User: How can a binder grip a site where greasy, flexible methionines and an isoleucine lie among charged side chains? The target is a phosphopantetheine-binding protein from Actinomycetes, and the binder is an 85-residue minibinder.

Target: MRDSSPADTRSHVRNEVAELLGIAAVEIDDDDDLLDHGLDSIRLMMLADRWRADGGPDAMALMADRRISAWADLLR

Starting binder: SDAERAKLRALRDVARFAREGAPAIFREIERAVDDPEEGERLVAEKEELIASLDPGDPEERIAIETLRDFIAEYRRRAREREEAQ

Modelled complex:
Amino acid sequence: MRDSSPADTRSHVRNEVAELLGIAAVEIDDDDDLLDHGLDSIRLMMLADRWRADGGPDAMALMADRRISAWADLLR
Amino acid sequence: SDAERAKLRALRDVARFAREGAPAIFREIERAVDDPEEGERLVAEKEELIASLDPGDPEERIAIETLRDFIAEYRRRAREREEAQ
């Protein structure tokens, strides 16, 4: 059973991003620039705040590369 | 130089938001919405900081985007306040 696989992490990141943006998760590609979907710096910091409780990366690391694939790597 | 000092202030301001998180941003925006004269002054300050930054530099680009997003959020909330009045 896989609890923390790379695919599982990407799925979690995708779902949280989609929920915050109010769009379907299937509309977002893992390598899309999330700014193109409306994930501005403020929404990004809201996600960083949520993930901080679980030991997630700081907002500056997220802002350096706004892609689901990049964020999933940082969260692993 | 004065341009270098403005650049450092902009980068420090953004680093503070990243460290303190979204609540710090929203508190500053709510103060600006509650006091429109201070809000206009704050926007003018952030626009001046943006003008001092190089969009070709990765760190300065992040600061530009953050300051622009702050201004956009402030303006959205200020408009909502006016519509409620």

Expert: It has to cover the nonpolar surface without stranding polar groups away from water. The target presents Ile42, Met45, Met46, Met60 and Met63 on helices, with Asp40, Ser41, Arg43, Asp49, Arg52 and Arg66 nearby. Every structure and binding outcome here is computed, and none is measured.

User: In the binder's second helix, Ala22 sits against the target's Met45 and Met46, and its backbone hydrogen-bonds to Asp49. What does Ala22Pro do?

Expert: Predicted binding is sharply reduced, and no reliable bound arrangement emerges. Proline lacks a backbone NH, so it probably forfeits the bond to Asp49, and its ring may crowd the methionines.

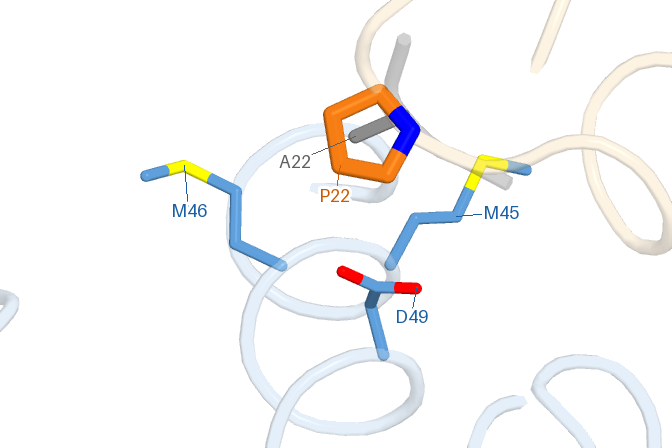
Ala22Pro near Met45, Met46 and Asp49, with the old side chain gray, the new one orange and target residues blue. The close-ups each come from a single predicted structure, whose polar contacts are dashed; the description keeps to bonds found in a majority of the models.

User: Back on the starting design, what about Ile25Val? This second-helix isoleucine touches the target's Ile42 and Met45.

Expert: Predicted binding is improved, making this the best design so far. Valine keeps Ile42 but gives up Met45. It remains branched and nonpolar, though the contacts do not explain the gain.

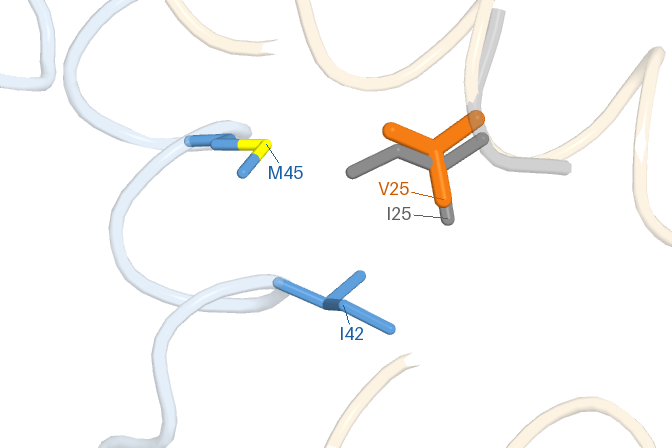
Ile25Val beside the target's Ile42 and Met45.

User: With Val25 in place, consider Ala22Lys + Phe26Ile + Thr66Gln. Ala22 meets the target's Met45, Met46 and Asp49, Phe26 covers Ile42 and Met46, and Thr66, in the binder's fourth helix, touches Ser41.

Expert: The combination is predicted to be severely damaging, leaving the binder's placement uncertain. A long, charged lysine may not fit where alanine did, but any of the three could be responsible.

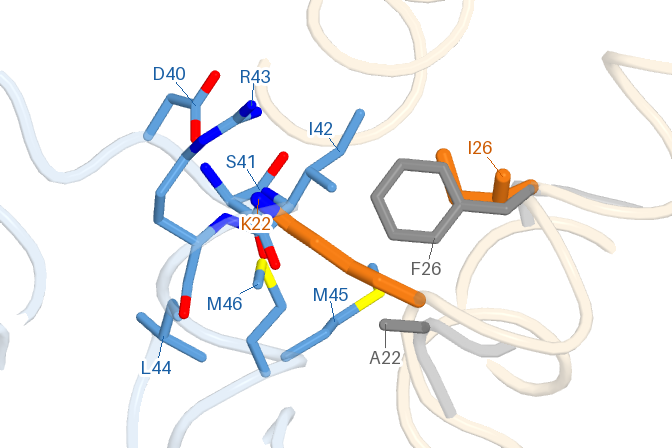
Ala22Lys and Phe26Ile, laid onto the earlier design's pose, with target residues Asp40 through Met46.

User: And Gly21Ile + Glu65Gly + Phe70Tyr? The loop residue Gly21 grazes the target's Asp49 and Arg52, Glu65 forms a salt bridge with Arg66, and Phe70 brushes Ile42.

Expert: Predicted binding is greatly reduced, again without a dependable complex. Isoleucine could strain a turn that suits glycine, while Gly65 cannot make the salt bridge and may loosen its helix. These effects cannot be separated.

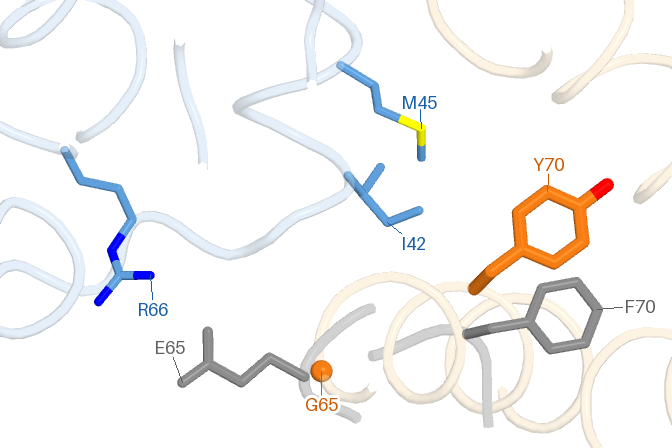
Glu65Gly and Phe70Tyr with the target's Ile42, Met45 and Arg66.

User: How does Glu20Gln + Ile62Asn fare? Glu20, in the first helix, just reaches the target's Arg52, while Ile62, in the fourth, rests against Met60 and Met63.

Expert: This pair is predicted to be highly damaging. Gln20 makes no lasting contact. Asn62 still meets Met63 and hydrogen-bonds to its backbone, but loses Met60. A polar amide is plausibly a poor trade for hydrocarbon here, although Gln20 may contribute.

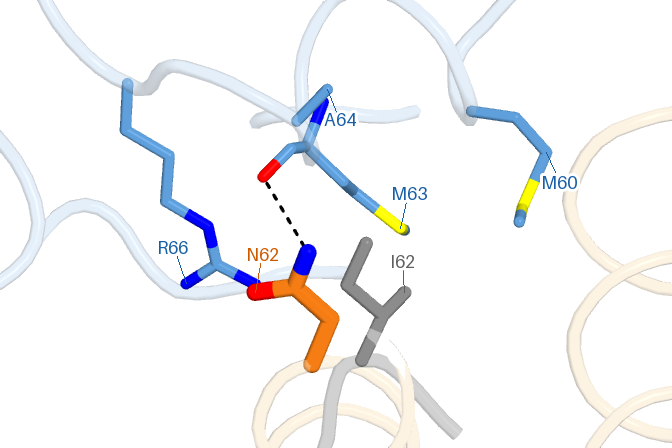
Ile62Asn among the target's Met60, Met63, Ala64 and Arg66.

User: What happens with Phe17Leu + Thr66Val? Phe17 leans on the target's Met45 from the first helix, and Thr66 lies against Ser41.

Expert: Together they are predicted to be advantageous, and both carry forward. Leu17 only skims Met45, and Ala18 loses a backbone hydrogen bond to Arg52, but Val66 now engages Met45 and Met63. Exchanging threonine's hydroxyl for a methyl may suit those methionines, though neither replacement is tested alone.

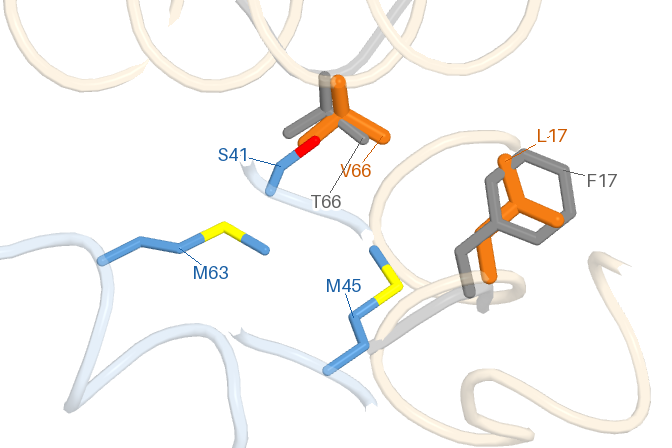
Thr66Val and Phe17Leu near the target's Ser41, Met45 and Met63.

User: In that design, Ile62 touches the target's Met60, Met63 and Ala64. What is the effect of Ile62Ala?

Expert: Predicted binding is reduced. Alanine retains only Met63, presumably because it is too short to span the patch. Together with the asparagine design, this suggests that position 62 needs nonpolar bulk.

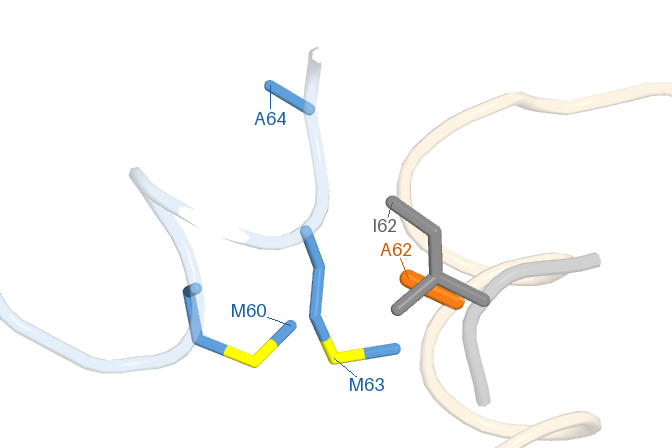
Ile62Ala facing the target's Met60, Met63 and Ala64.

User: What about Val25Ala, where the valine sits against the target's Ile42?

Expert: The replacement is predicted to be damaging. Ala25 has no persistent hold on the target. Elsewhere, Val66 loses Met45, and the binder's Asp69 and Glu73 lose Ile42, so valine may help seat the neighboring helix too.

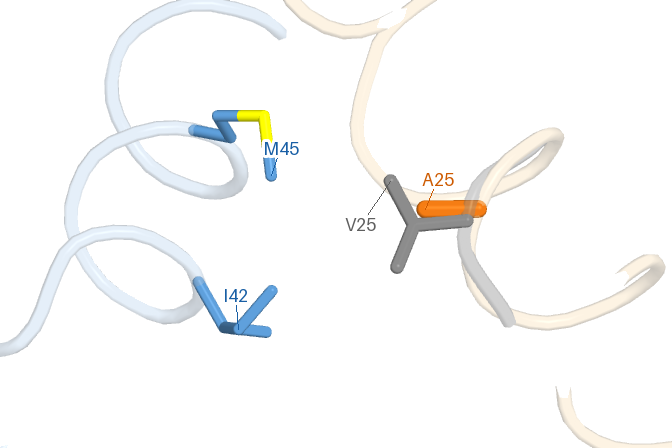
Val25Ala near the target's Ile42 and Met45.

User: Take Leu17Met + Ala18Ile + Glu65Gln. Leu17 skims the target's Met45, Ala18 touches Met60, and Glu65 pairs with Arg66.

Expert: Predicted binding is essentially unchanged, so the best design so far stands. Met17 remains peripheral, Ile18 adds Ala59, and Gln65 hydrogen-bonds to Arg66, while Asp69 loses Ile42. Extra nonpolar contact may offset the missing salt bridge, or each change may matter little.

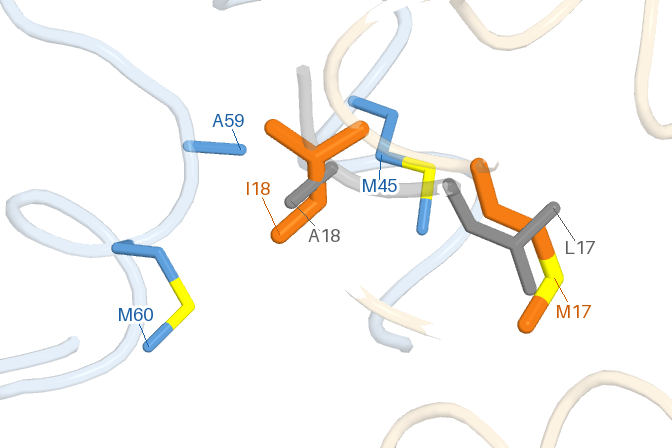
Ala18Ile and Leu17Met with the target's Met45, Ala59 and Met60.

User: And Phe26Tyr + Glu65Lys + Asp69Asn? Phe26 covers the target's Ile42 and Met46, and Glu65 pairs with Arg66. Asp69 touches Ile42 and the like-charged Asp40, and hydrogen-bonds to the side chain and backbone of Ser41.

Expert: Predicted binding is drastically reduced, with no trustworthy docking. Lysine could repel Arg66, tyrosine brings a hydroxyl to a greasy patch, and asparagine may accept Ser41's hydrogen bonds less well. None can be singled out.

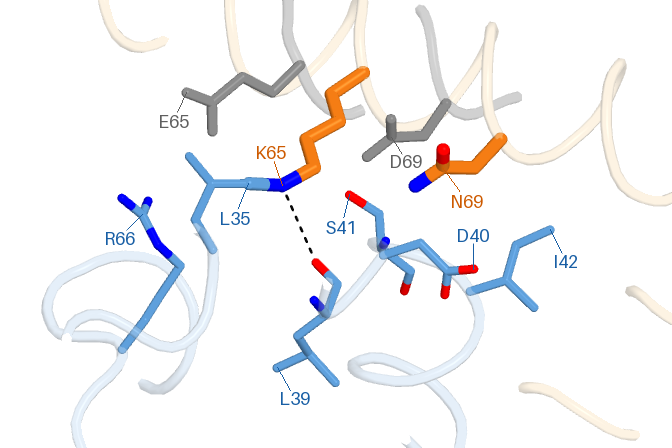
Asp69Asn and Glu65Lys with the target's Leu35, Leu39, Asp40, Ser41, Ile42 and Arg66.

User: How about Arg19Glu + Glu65Thr + Asp69Glu? Arg19 grazes the target's Arg52, Glu65 bridges to Arg66, and Asp69 bonds to Ser41 between Asp40 and Ile42.

Expert: This set is predicted to be very damaging. Glu19 still grazes Arg52, and Thr65 only brushes Ser41 and Arg66. Glu69 keeps the Ser41 bonds but leaves Ile42, while Ile62 loses Met60 and Val66 loses Met45. The longer acid may displace the fourth helix, and the lost salt bridge could add to the cost.

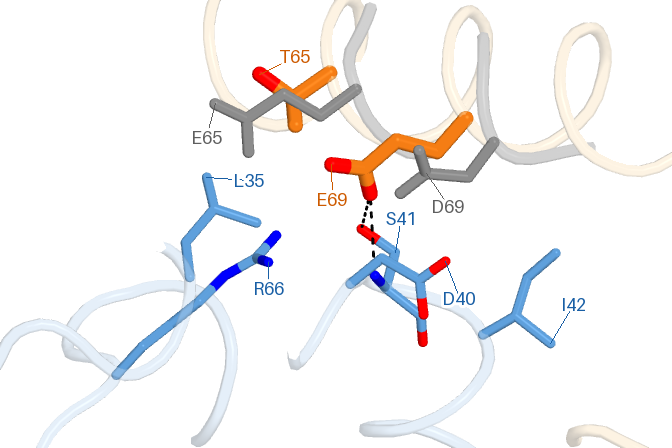
Asp69Glu and Glu65Thr with the target's Leu35, Asp40, Ser41, Ile42 and Arg66.

User: What does Glu65Asp + Glu73Asp do? Glu65 pairs with the target's Arg66. Glu73, farther along the fourth helix, pairs with Arg43, touches Ile42 and lies near Asp40.

Expert: Here predicted binding is reduced. Asp65 preserves its salt bridge, whereas Asp73 keeps Ile42 but no longer reaches Arg43. That makes the shortening at 73 the likelier cause.

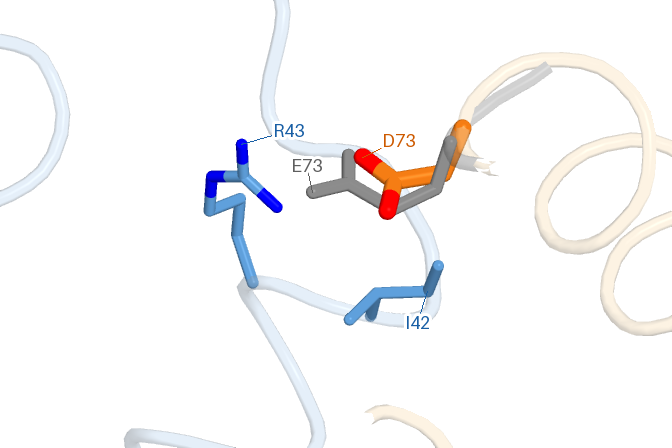
Glu73Asp beside the target's Ile42 and Arg43.

User: Consider Pro23Ser + Val25Ile. Pro23 lightly touches the target's Asp49, and Val25 meets Ile42.

Expert: The pair is predicted to be tolerated, with no clear gain, and is not kept. Ser23 remains at the fringe of Asp49, and Ile25 regains Met45. Valine's earlier advantage may depend on its surroundings, or serine may compensate for its loss.

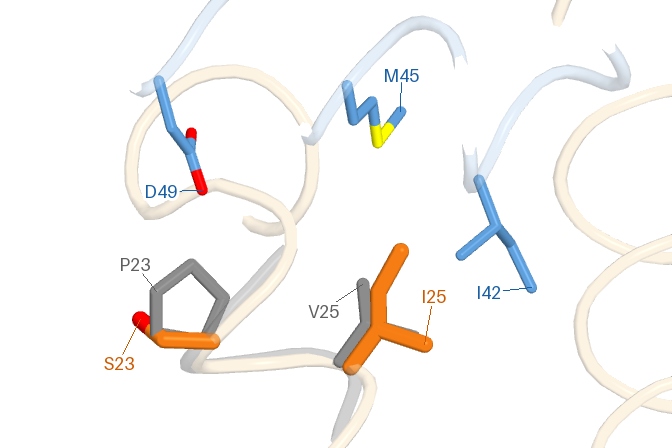
Val25Ile and Pro23Ser with the target's Ile42, Met45 and Asp49.

User: What about Phe26Trp + Asp69Leu + Phe70Tyr? Phe26 covers the target's Ile42 and Met46, Asp69 bonds to Ser41, and Phe70 brushes Ile42.

Expert: Predicted binding is steeply reduced, and the binder finds no convincing position. Leucine's side chain cannot hydrogen-bond to Ser41, and the larger rings may crowd Ile42, but their shares are unknown.

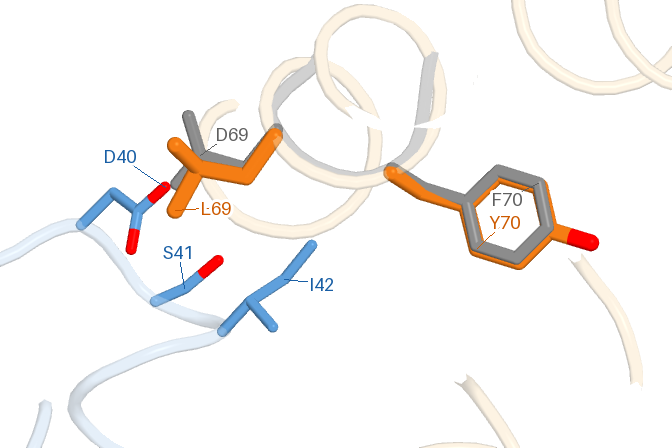
Asp69Leu and Phe70Tyr, laid onto the earlier design's pose, with the target's Asp40, Ser41 and Ile42.

User: And Phe26Val alone, replacing the ring that lies over the target's Ile42 and Met46?

Expert: It is predicted to be damaging. Val26 maintains contact with neither residue. Being nonpolar is apparently insufficient without phenylalanine's reach.

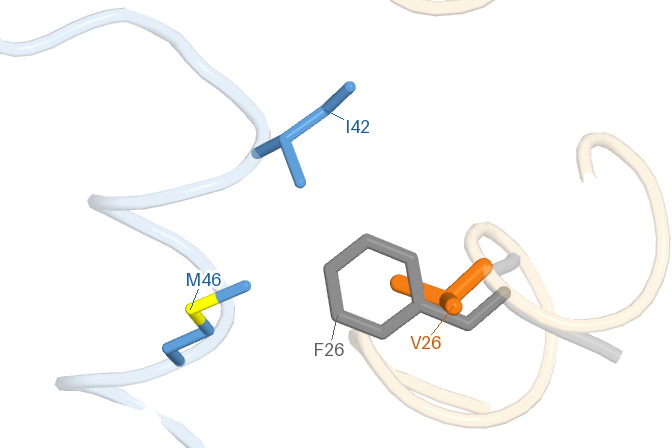
Phe26Val opposite the target's Ile42 and Met46.

User: How does Ala18Tyr + Arg19Met + Arg76Leu fare? Ala18 touches the target's Met60, Arg19 grazes Arg52, and Arg76 sits near the like-charged Arg43.

Expert: Overall, predicted binding is reduced. Tyr18 spreads across Met45, Ala59, Met60 and Met63, but Val66 loses Met63, and neither Met19 nor Leu76 holds a contact. The ring may compete with Val66 for space, or the arginines may have roles the contacts do not reveal.

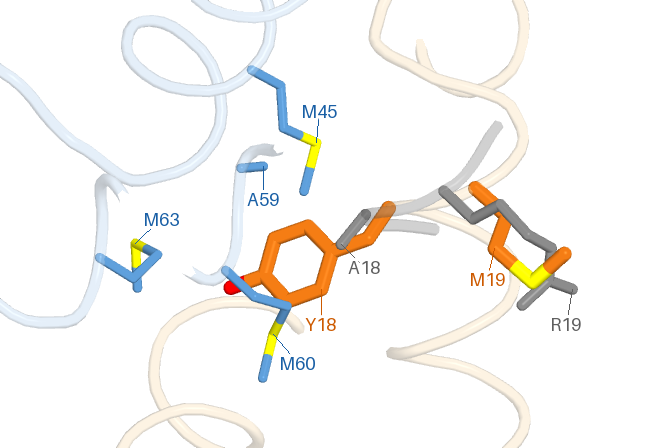
Ala18Tyr and Arg19Met with the target's Met45, Ala59, Met60 and Met63.

User: What happens with Ala18Leu + Pro23Gly + Glu65Asp? Ala18 touches the target's Met60, Pro23 skims Asp49, and Glu65 pairs with Arg66.

Expert: Predicted binding is improved, and this becomes the best design so far. Leu18 reaches Met45, Ala59 and Met60, Gly23 still skims Asp49, and Asp65 keeps the salt bridge. Val25 gains Met45, while Val66 slips from Met63. Leucine plausibly fills the space between the methionines, though the credit belongs to the set.

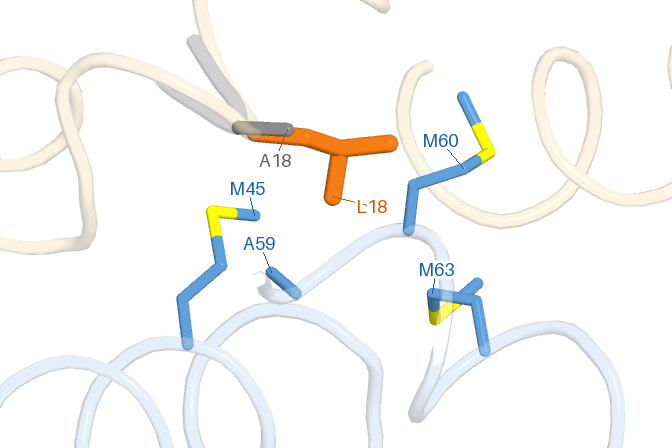
Ala18Leu with the target's Met45, Ala59, Met60 and Met63.

User: From there, what about Val66Ile + Glu73Thr? Val66 now only brushes the target's Ser41, Met45 and Met63, while Glu73 touches Ile42 and pairs with Arg43.

Expert: These replacements are predicted to be damaging. Ile66 settles against Met63, but Thr73 loses the salt bridge and merely grazes Asp40 and Ile42. Leu18 also loses Ala59, and Val25 loses Met45. As with Asp73, losing Arg43 is a likely cost, though the larger Ile66 may also disturb the fit.

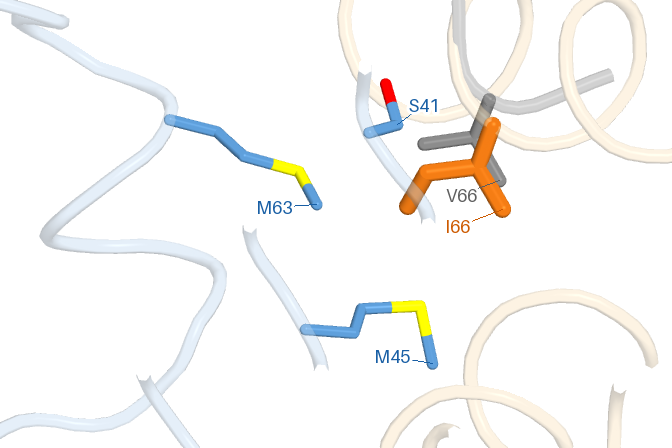
Val66Ile near the target's Ser41, Met45 and Met63.

User: Which design is best overall?

Expert: It is the one carrying Phe17Leu + Ala18Leu + Pro23Gly + Ile25Val + Glu65Asp + Thr66Val. Its predicted binding is greatly improved over the start, and its interface is modelled with confidence.

Final binder: SDAERAKLRALRDVARLLREGAGAVFREIERAVDDPEEGERLVAEKEELIASLDPGDPEERIAIDVLRDFIAEYRRRAREREEAQ

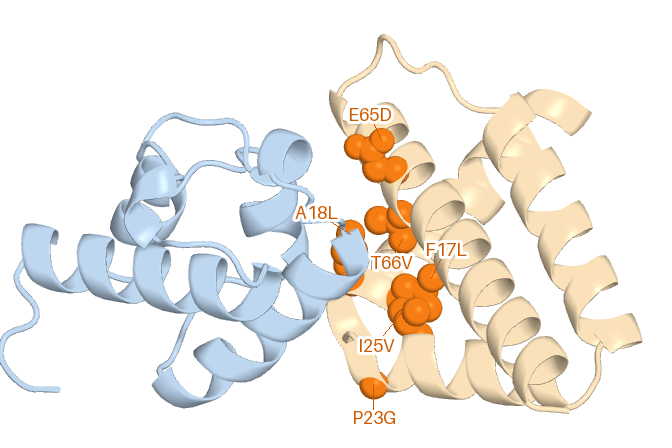
The whole final complex, with the target pale blue, the binder pale orange and side chains that differ from the start as orange spheres.

User: So what does this target want from a binder?

Expert: The predictions favor well-fitted nonpolar side chains over the target's Ile42 and methionines. On the binder, that means leucine at 18, valine or perhaps isoleucine at 25, phenylalanine at 26 and isoleucine at 62, with valine at 66 in a supporting role. Position 22 appears to need a small residue with a backbone NH for Asp49.

Around that patch, they favor binder acids of suitable length: Asp69 for the target's Ser41, Glu73 for Arg43, and aspartate or glutamate at 65 for Arg66, although glutamine is tolerated there in one combination. These preferences come from grouped replacements and are less certain.

The clearest things to avoid are proline at 22, alanine at 25 or 62, and valine at 26. Removing a nearby like charge or adding contacts is no guarantee of better predicted binding, especially when neighboring residues lose their own hold.